# Side-chain changes at the interface of a nanobody with a UPF0102 protein

The starting design was a 125-residue nanobody (VHH) modelled against the UPF0102 protein CVV03_03100 from Bacillota, where it lay across a helix, a strand and the loop leading into that strand. All structures and effects on binding reported here came from computation, and none from experiment.

Target sequence: MAISVVFNLNNRFNNRELGALGENLVISILKEKGCAILRQNFRSRYGEIDIVAKDRGSIVFIEVKTRKSTRYGTPEEAVDLRKQKQLRLMALHYLSKHFTPSAGYRFDVYSILLNKDNQPESIKVLENCF

Starting nanobody: QVQLVESGGGVVQPGRSLRLSCAASGSTSSIYIMGWYRQAPGKQRELVASIYGGSSYTNYADSVKGRFTISRDNSKNTMYLQMNSLKPEDTAVYYCYATELDRYGNIYYFNDKYWGQGTQVTVSS

Folding the sequences together gives this model.
């Protein structure tokens, strides 16, 4: 029976571990920039926002995209239209629970490229991108 | 710049433990990843373990999971590798490494991994 072999392969490089690495790196960058982290992995019936942060008075809704380096390409930067609509609905939901309806807000994307050893190679920041 | 100094290597019998240390000095505030690579004679350098700044997230090679534990004491700018249940195949020179994050426009690059001089670990009867 080869159950142990399958288990070992799944433990090394699953997408959940890669996503968690990416989110933690982005949080570290945000804190170094002086941003406050308001929520991580904010969930509702409308979906999930990876990070909610505050940057100088603006509420920043952040999508983290993490991809491994391959011979065929780099991480896709764009957030598709369906995801954009989901994130907007999530943001309205979040903002409606706080007493700052006039607060500025924006959507940022952090796109992380990992090499073959699961080490970060680069992070591209797309501020106010939709 | 960052300087890394490893210590704690040595000769031990199979089944025993060693603890490696890596002290970082210099401009350490921009280090996001620290970890260990090892290189056995005639083999390519391989990742052993990494620990990521700002979190306790860790990554291990399959060959050491459950036996090795990486940790970091930020107050001392020192990273540790606790190596338990050592096997002859763990024999290698162990290198501490660190990354820095450089910004160019809207892109952050993980550039110029810093490396220690290496510390020998030998597991033999």
């Amino acid at each position: 029976m080869a159950i142990s072999v399958v288990f070992n392969l799944n433990n090394r490089f699953n997408n959940r571990e890669l996503g968690a690495l990416g989110e933690n790196l982005v949080i570290s960058i945000l804190k170094e920039k002086g941003c406050a982290i308001l929520r991580q992995n904010f969930r509702s019936r409308y979906g999930e926002i990876d990070i909610v942060a505050k940057d100088r008075g603006s509420i920043v809704f952040i999508e983290v995209k993490t991809r491994k380096s391959t011979r065929y390409g780099t991480p896709e930067e764009a957030v598709d239209l369906r995801k954009q609509k989901q994130l907007r609905l999530m943001a309205l939901h979040y903002l409606s629970k706080h007493f700052t309806p006039s607060a500025g807000y924006r959507f940022d994307v952090y796109s992380i490229l990992l090499n073959k050893d699961n080490q970060p190679e680069s992070i591209k920041v797309l501020e106010n991108c939709f | 710049q960052v300087q890394l100094v490893e210590s704690g290597g040595g000769v031990v019998q199979p089944g025993r433990s060693l603890r490696l240390s890596c002290a970082a000095s210099g401009s350490t505030s921009s280090i996001y990843i620290m970890g260990w690579y090892r290189q056995a004679p005639g083999k390519q350098r391989e990742l052993v373990a990494s620990i990521y700044g700002g979190s306790s997230y860790t990554n291990y090679a399959d060959s050491v999971k459950g036996r090795f534990t990486i940790s970091r004491d930020n107050s001392k700018n020192t990273m540790y590798l606790q190596m338990n249940s050592l096997k002859p195949e763990d024999t290698a020179v162990y290198y501490c490494y660190a990354t820095e994050l450089d910004r160019y426009g809207n892109i952050y690059y993980f550039n110029d991994k810093y490396w220690g001089q290496g510390t020998q670990v030998t597991v033999s009867s």

Residues are numbered sequentially along each chain, without an antibody numbering scheme. CDR3 ran alongside the target strand, with N106, Y108 and F110 forming backbone hydrogen bonds to target V125, I123 and E121, respectively. On the helix, Y52 and Y57 of CDR2 rested against target L21, while Y32 of CDR1 and L101 of CDR3 met target I29. Binder S50 and Y97 hydrogen-bonded to Q119 in the target loop.

Each variant was compared with the reference, meaning the best design up to that point. Changed residues always belong to the binder.

## 1. S50T + G53Q + Y108L

The S50T + G53Q + Y108L variant was predicted to be far less able to bind the target, and it was not carried forward. No reliable complex emerged. In the reference, S50 hydrogen-bonded to target Q119, the G53 backbone bonded to target S28, and Y108 covered target I29 and V125. Glutamine may have crowded the helix, or leucine may have been too short to span helix and strand, but the effects could not be separated.

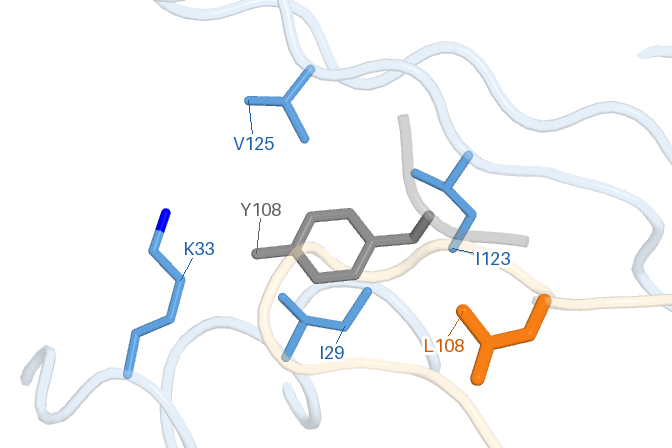
Y108L laid onto the earlier pose near target I29, K33, I123 and V125, with the old side chain in gray, the new one in orange and target residues in blue. Dashes in these pictures mark polar contacts in a single prediction; the text goes by what most predictions agree on, which may be fewer bonds.

## 2. Y32I + G54D + F110I

When Y32I + G54D + F110I was introduced, the modelled complex was far weaker, with no dependable placement of the binder. Y32 had lain against target I29 and hydrogen-bonded to target E32, a bond that isoleucine's side chain cannot make. F110 had nestled among target L25, P120, E121 and I123, whereas G54 in CDR2 had no stable contact. Removing the rings and adding a charge were each plausible causes.

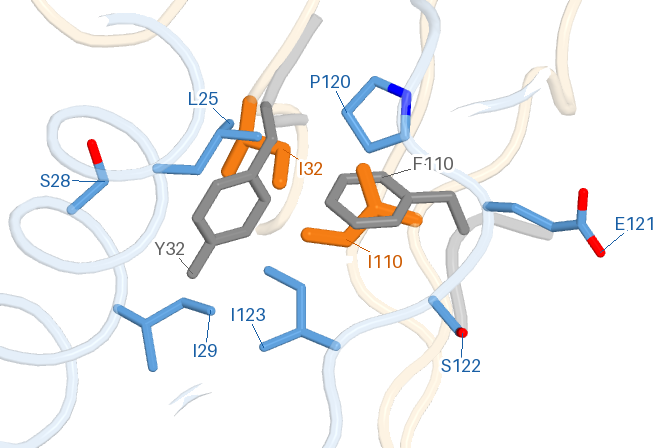
F110I and Y32I laid onto the earlier pose, with target L25, S28, I29 and P120 to I123.

## 3. Y52Q

Y52Q was best regarded as a large downgrade to predicted binding. The tyrosine had rested on L21 of the target helix, and with glutamine the binder could no longer be positioned with confidence. A flexible polar side chain was probably a poor substitute for a broad ring against this hydrophobic surface.

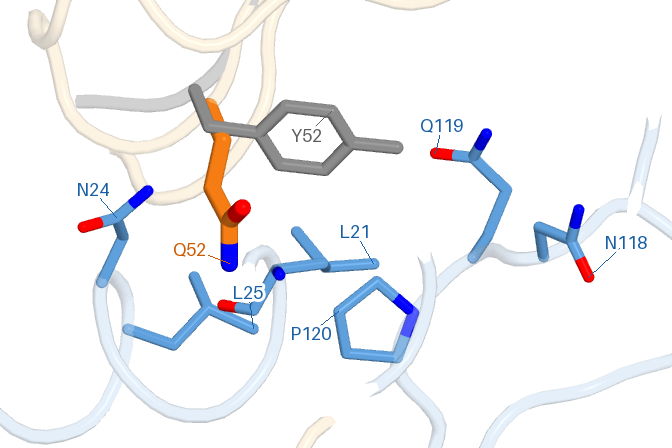
Y52Q laid onto the earlier pose, with target L21, N24, L25 and N118 to P120.

## 4. S55V

Introducing S55V left the predicted affinity about the same, and serine was retained. Valine gave up this CDR2 position's contact with target N24, and binder L101 left target I29. Meanwhile, binder Y32 and Y37 gained hydrogen bonds to target S28 and D117, respectively, and binder Y52 reached target P120. These gains and losses may have offset one another.

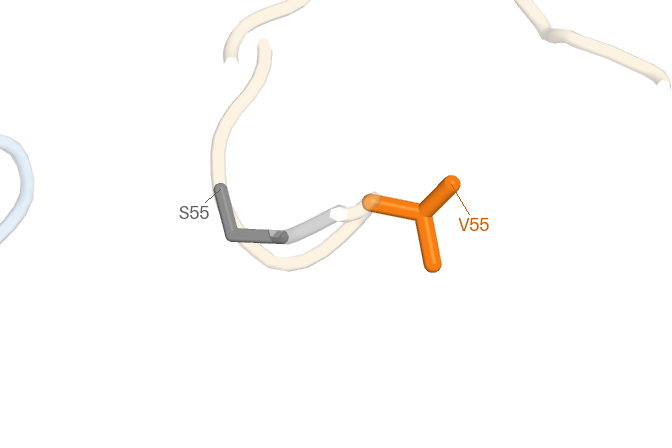
S55V, with the old binder laid onto the new pose and no target residue close enough to draw.

## 5. Y57T + Y108R + Y109L

The Y57T + Y108R + Y109L variant was expected to bind far less well, and it yielded no trustworthy pose. The replaced tyrosines had touched target L21 (Y57), I29 and V125 (Y108), and S122 (Y109). Aromatic surface was thus removed from both helix and strand, and arginine brought charge to a hydrophobic patch, although no single change could be blamed.

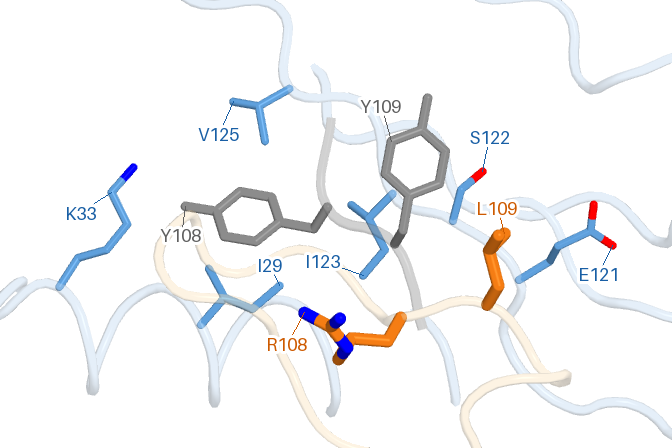
Y109L and Y108R laid onto the earlier pose, with target I29, K33, E121 to I123 and V125.

## 6. G54D

With G54D alone, the computed complex was far weaker and its geometry uncertain. Since the glycine had no persistent contact, lost contacts did not explain the result. Aspartate may have been unfavorable near a helix bearing the acidic target residue E32, or it may have disturbed the CDR2 turn. This change could by itself have accounted for the outcome of variant 2.

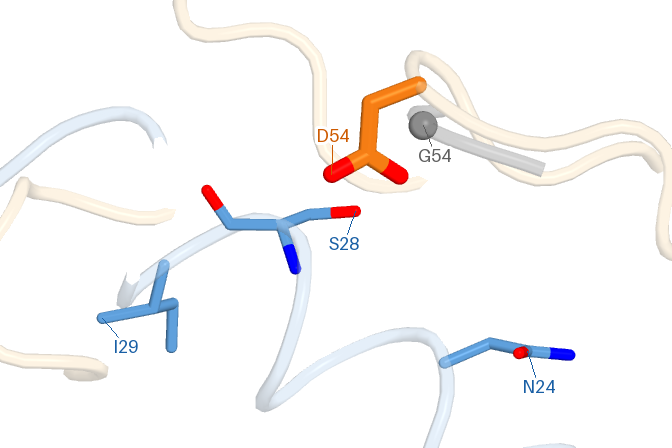
G54D laid onto the earlier pose, with target N24, S28 and I29.

## 7. S56T + Y57F + D112N

S56T + Y57F + D112N amounted to an upgrade in predicted binding, and this variant became the reference. Where Y57 had touched only target L21, F57 lay against target A20, L21 and N24. Binder F110 also gained contact with target S122. Removing the hydroxyl may have let the ring settle more fully on the helix. Position 56 in CDR2 and position 112 in CDR3 made no lasting contact before or after, but their contributions could not be excluded.

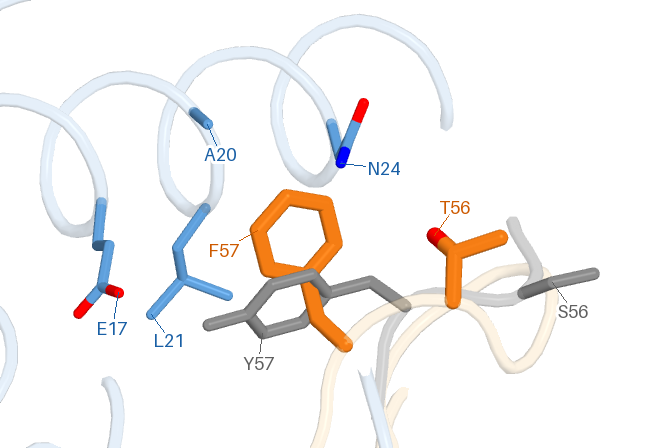
Y57F and S56T, with target E17, A20, L21 and N24.

## 8. L101K

Introducing L101K lowered the predicted affinity, so leucine stayed. It had rested on target I29, whereas lysine found no stable partner and the pose shifted. Binder S50 lost its hydrogen bond to target Q119, binder F57 left target N24, and binder N106 lost a hydrogen bond to the backbone of target V125. In this setting, a hydrophobic contact seemed to have been surrendered without compensation.

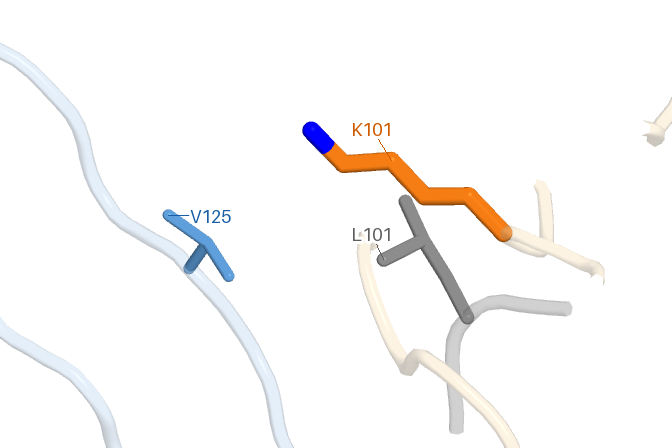
L101K, with the old binder laid onto the new pose and target V125 drawn.

## 9. Y52N + F57L + R103G

The Y52N + F57L + R103G variant was predicted to be less able to bind the target and was set aside. In the reference, Y52 lay against target L21 and P120 and hydrogen-bonded to the backbone of target N118, but asparagine only grazed target N24 and L25. L57 kept the helix contacts of F57, and position 103 in CDR3 had no regular partner in either form. Loss of the ring at 52 was the likeliest cause, consistent with Y52Q, though it was not isolated here.

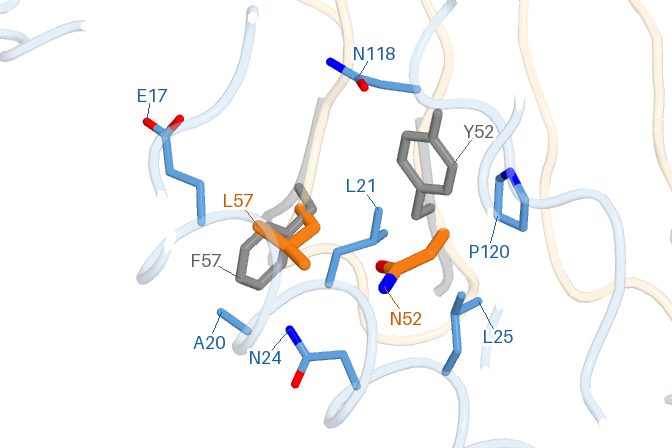
F57L and Y52N, with target E17, A20, L21, N24, L25, N118 and P120.

## 10. R103K

When R103K was introduced, the modelled complex was essentially no different in strength, and the reference stood. Neither side chain engaged the target consistently, and the exchange preserved the positive charge, which probably explained the tolerance.

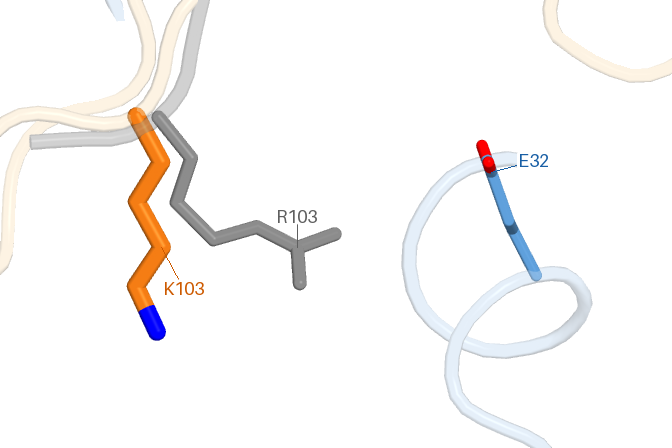
R103K, with target E32.

## 11. T58D

T58D counted as a downgrade to predicted binding and was dropped. Neither threonine nor aspartate held a contact with the target, so the contacts offered no explanation. An indirect effect on the neighboring binder residue F57 was possible but not demonstrated.

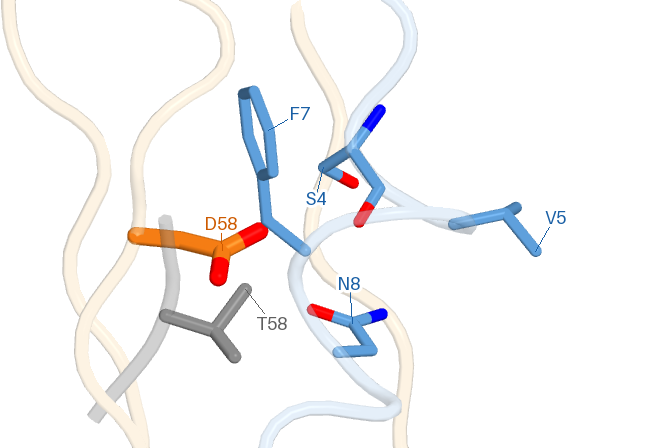
T58D, with target S4, V5, F7 and N8.

## 12. S50I + Y52W + T56I

Introducing S50I + Y52W + T56I sharply lowered the predicted affinity and left no convincing pose. Isoleucine could not reproduce the hydrogen bond from S50 to target Q119, and tryptophan may have been too bulky for the space Y52 occupied between target L21 and P120. T56 had no firm contact to lose. CDR2 may have become overcrowded, but individual effects were unresolved.

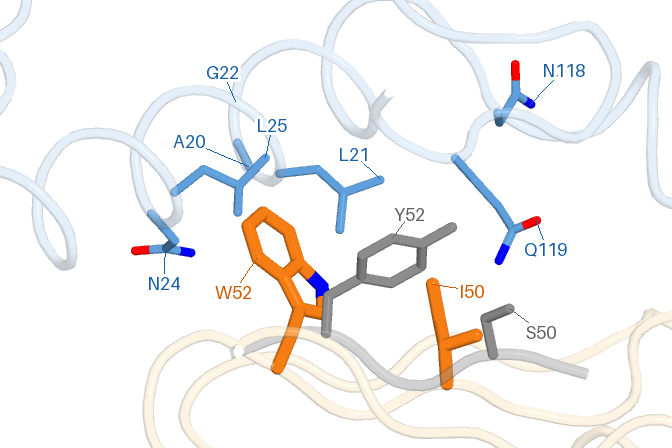
Y52W and S50I, with target A20, L21, G22, N24, L25, N118 and Q119.

## 13. F110L

The F110L variant was expected to be far less able to bind, and its placement was unreliable. F110 had lain along target P120, E121, S122 and I123 while pairing its backbone with E121. Leucine preserved hydrophobicity and could in principle make the same backbone bond, which suggested that the size and flat shape of the ring were what mattered.

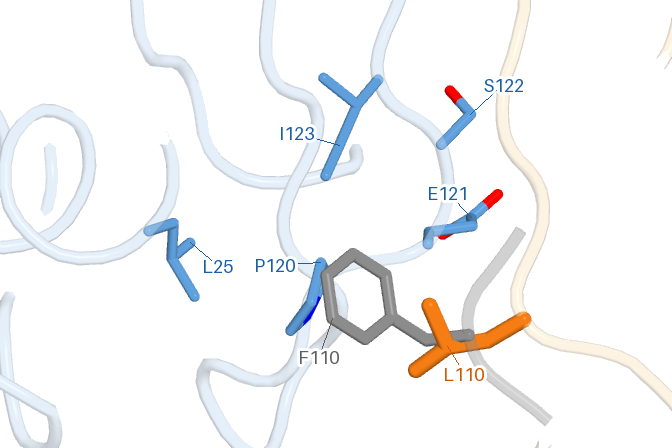
F110L, with target L25 and P120 to I123.

## 14. G54R

When G54R was introduced, the modelled complex was tighter, and the variant became the reference. Arginine only brushed target E32, where glycine had made no steady contact. Elsewhere, framework residue Y37 came to rest on target D117, binder T56 on target S28, and binder F57 on target L25. The benefit may have combined closer seating with attraction to the acidic side chain. The opposite result for G54D, albeit in an earlier background, fitted a preference for positive charge here.

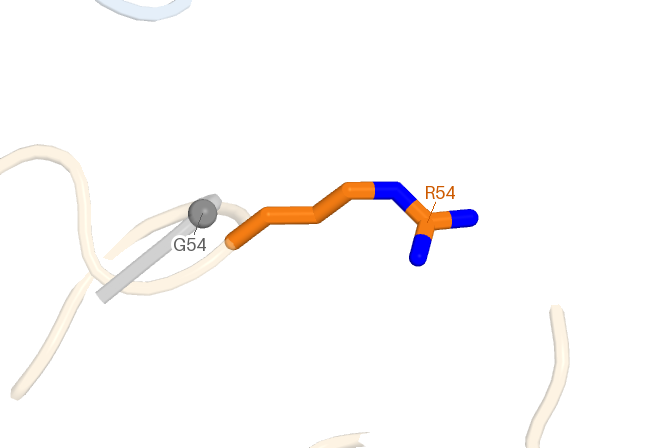
G54R, with the old binder laid onto the new pose and no target residue close enough to draw.

## 15. I31V

I31V was a roughly neutral change for predicted binding and was not adopted. This CDR1 position made no sustained contact with either side chain, so removing a methylene group presumably left the interface undisturbed.

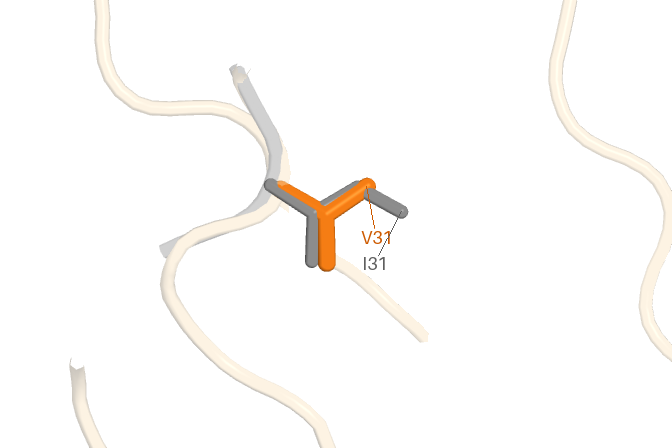
I31V, with no target residue close enough to draw.

## 16. L101K

Introducing L101K into the reference that now carried R54 raised the predicted affinity, and the change was kept. Leucine no longer had a stable contact in this background, whereas lysine formed a salt bridge with target E32. Binder Y32 gained packing against target L25 and S28, although binder Y109 left target S122. The contrast with variant 8 suggested that G54R had altered the seating, so that leucine was dispensable and lysine could reach a partner.

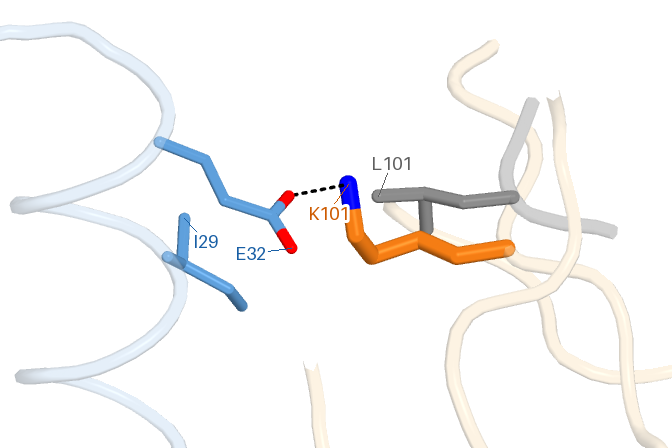
L101K, with target I29 and E32.

## 17. Y109F

The Y109F variant was predicted to be far less able to bind the target, with no credible pose, and tyrosine was retained. Y109 had only skimmed target E121, so its contacts did not account for such a large loss. The hydroxyl may have supported the conformation of CDR3 or suited the polar surroundings of the strand.

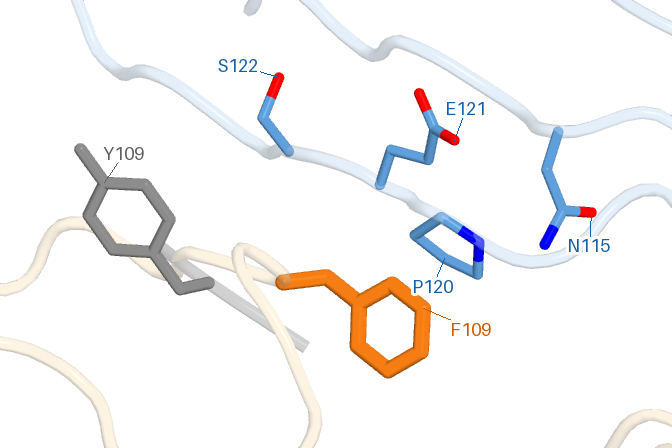
Y109F, with target N115, P120, E121 and S122.

## 18. K101I

When K101I was introduced, the computed complex was weaker, and lysine remained. Isoleucine exchanged the salt bridge with target E32 for packing on target I29. The backbone of binder R54 gained a hydrogen bond to target E32, but binder Y32, Y37 and T56 lost packing on target L25, D117 and S28, respectively. With R54 present, the charge pair appeared more valuable than a hydrophobic contact.

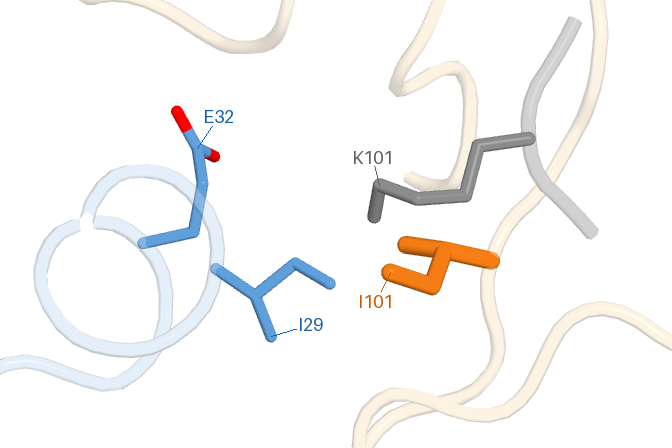
K101I, with target I29 and E32.

## The final design and the preferences of the target

The best design was variant 16, which carried G54R + S56T + Y57F + L101K + D112N. Its interface was modelled with confidence, and it was predicted to bind far better than the starting design.

Final nanobody: QVQLVESGGGVVQPGRSLRLSCAASGSTSSIYIMGWYRQAPGKQRELVASIYGRSTFTNYADSVKGRFTISRDNSKNTMYLQMNSLKPEDTAVYYCYATEKDRYGNIYYFNNKYWGQGTQVTVSS

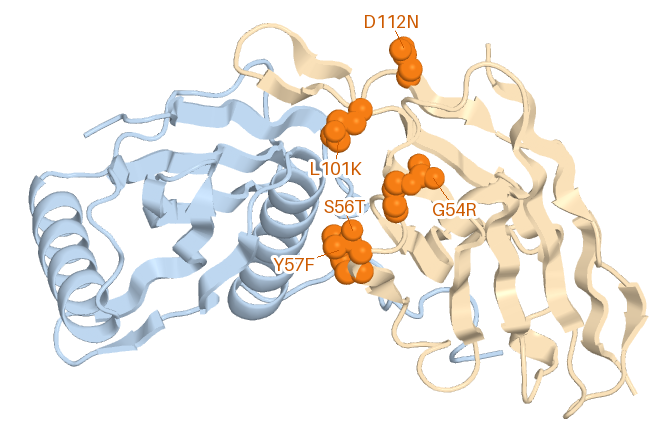
The whole final complex, with the target in pale blue, the binder in pale orange and side chains that differ from the start as orange spheres.

The predictions favored a CDR3 that paired through N106, Y108 and F110 with the backbone of the target strand, while aromatic side chains covered the adjoining surface. Single changes supported phenylalanine at binder position 110 and tyrosine at 52 and 109. Binder Y32 and F57 on the helix, Y108 between helix and strand, and S50 bonded to target Q119 also belonged to the favored interface, although they were changed only in combinations. Near target E32, the models preferred arginine at binder position 54 and, once that was present, lysine at 101.

The predictions argued against aspartate at binder positions 54 and 58, a polar amide in place of Y52, leucine in place of F110, and removal of the Y109 hydroxyl. They also gave no general support to adding positive charge, since binder R103 ended up near the like-charged target K33, and lysine at 101 was favored only when it reached target E32.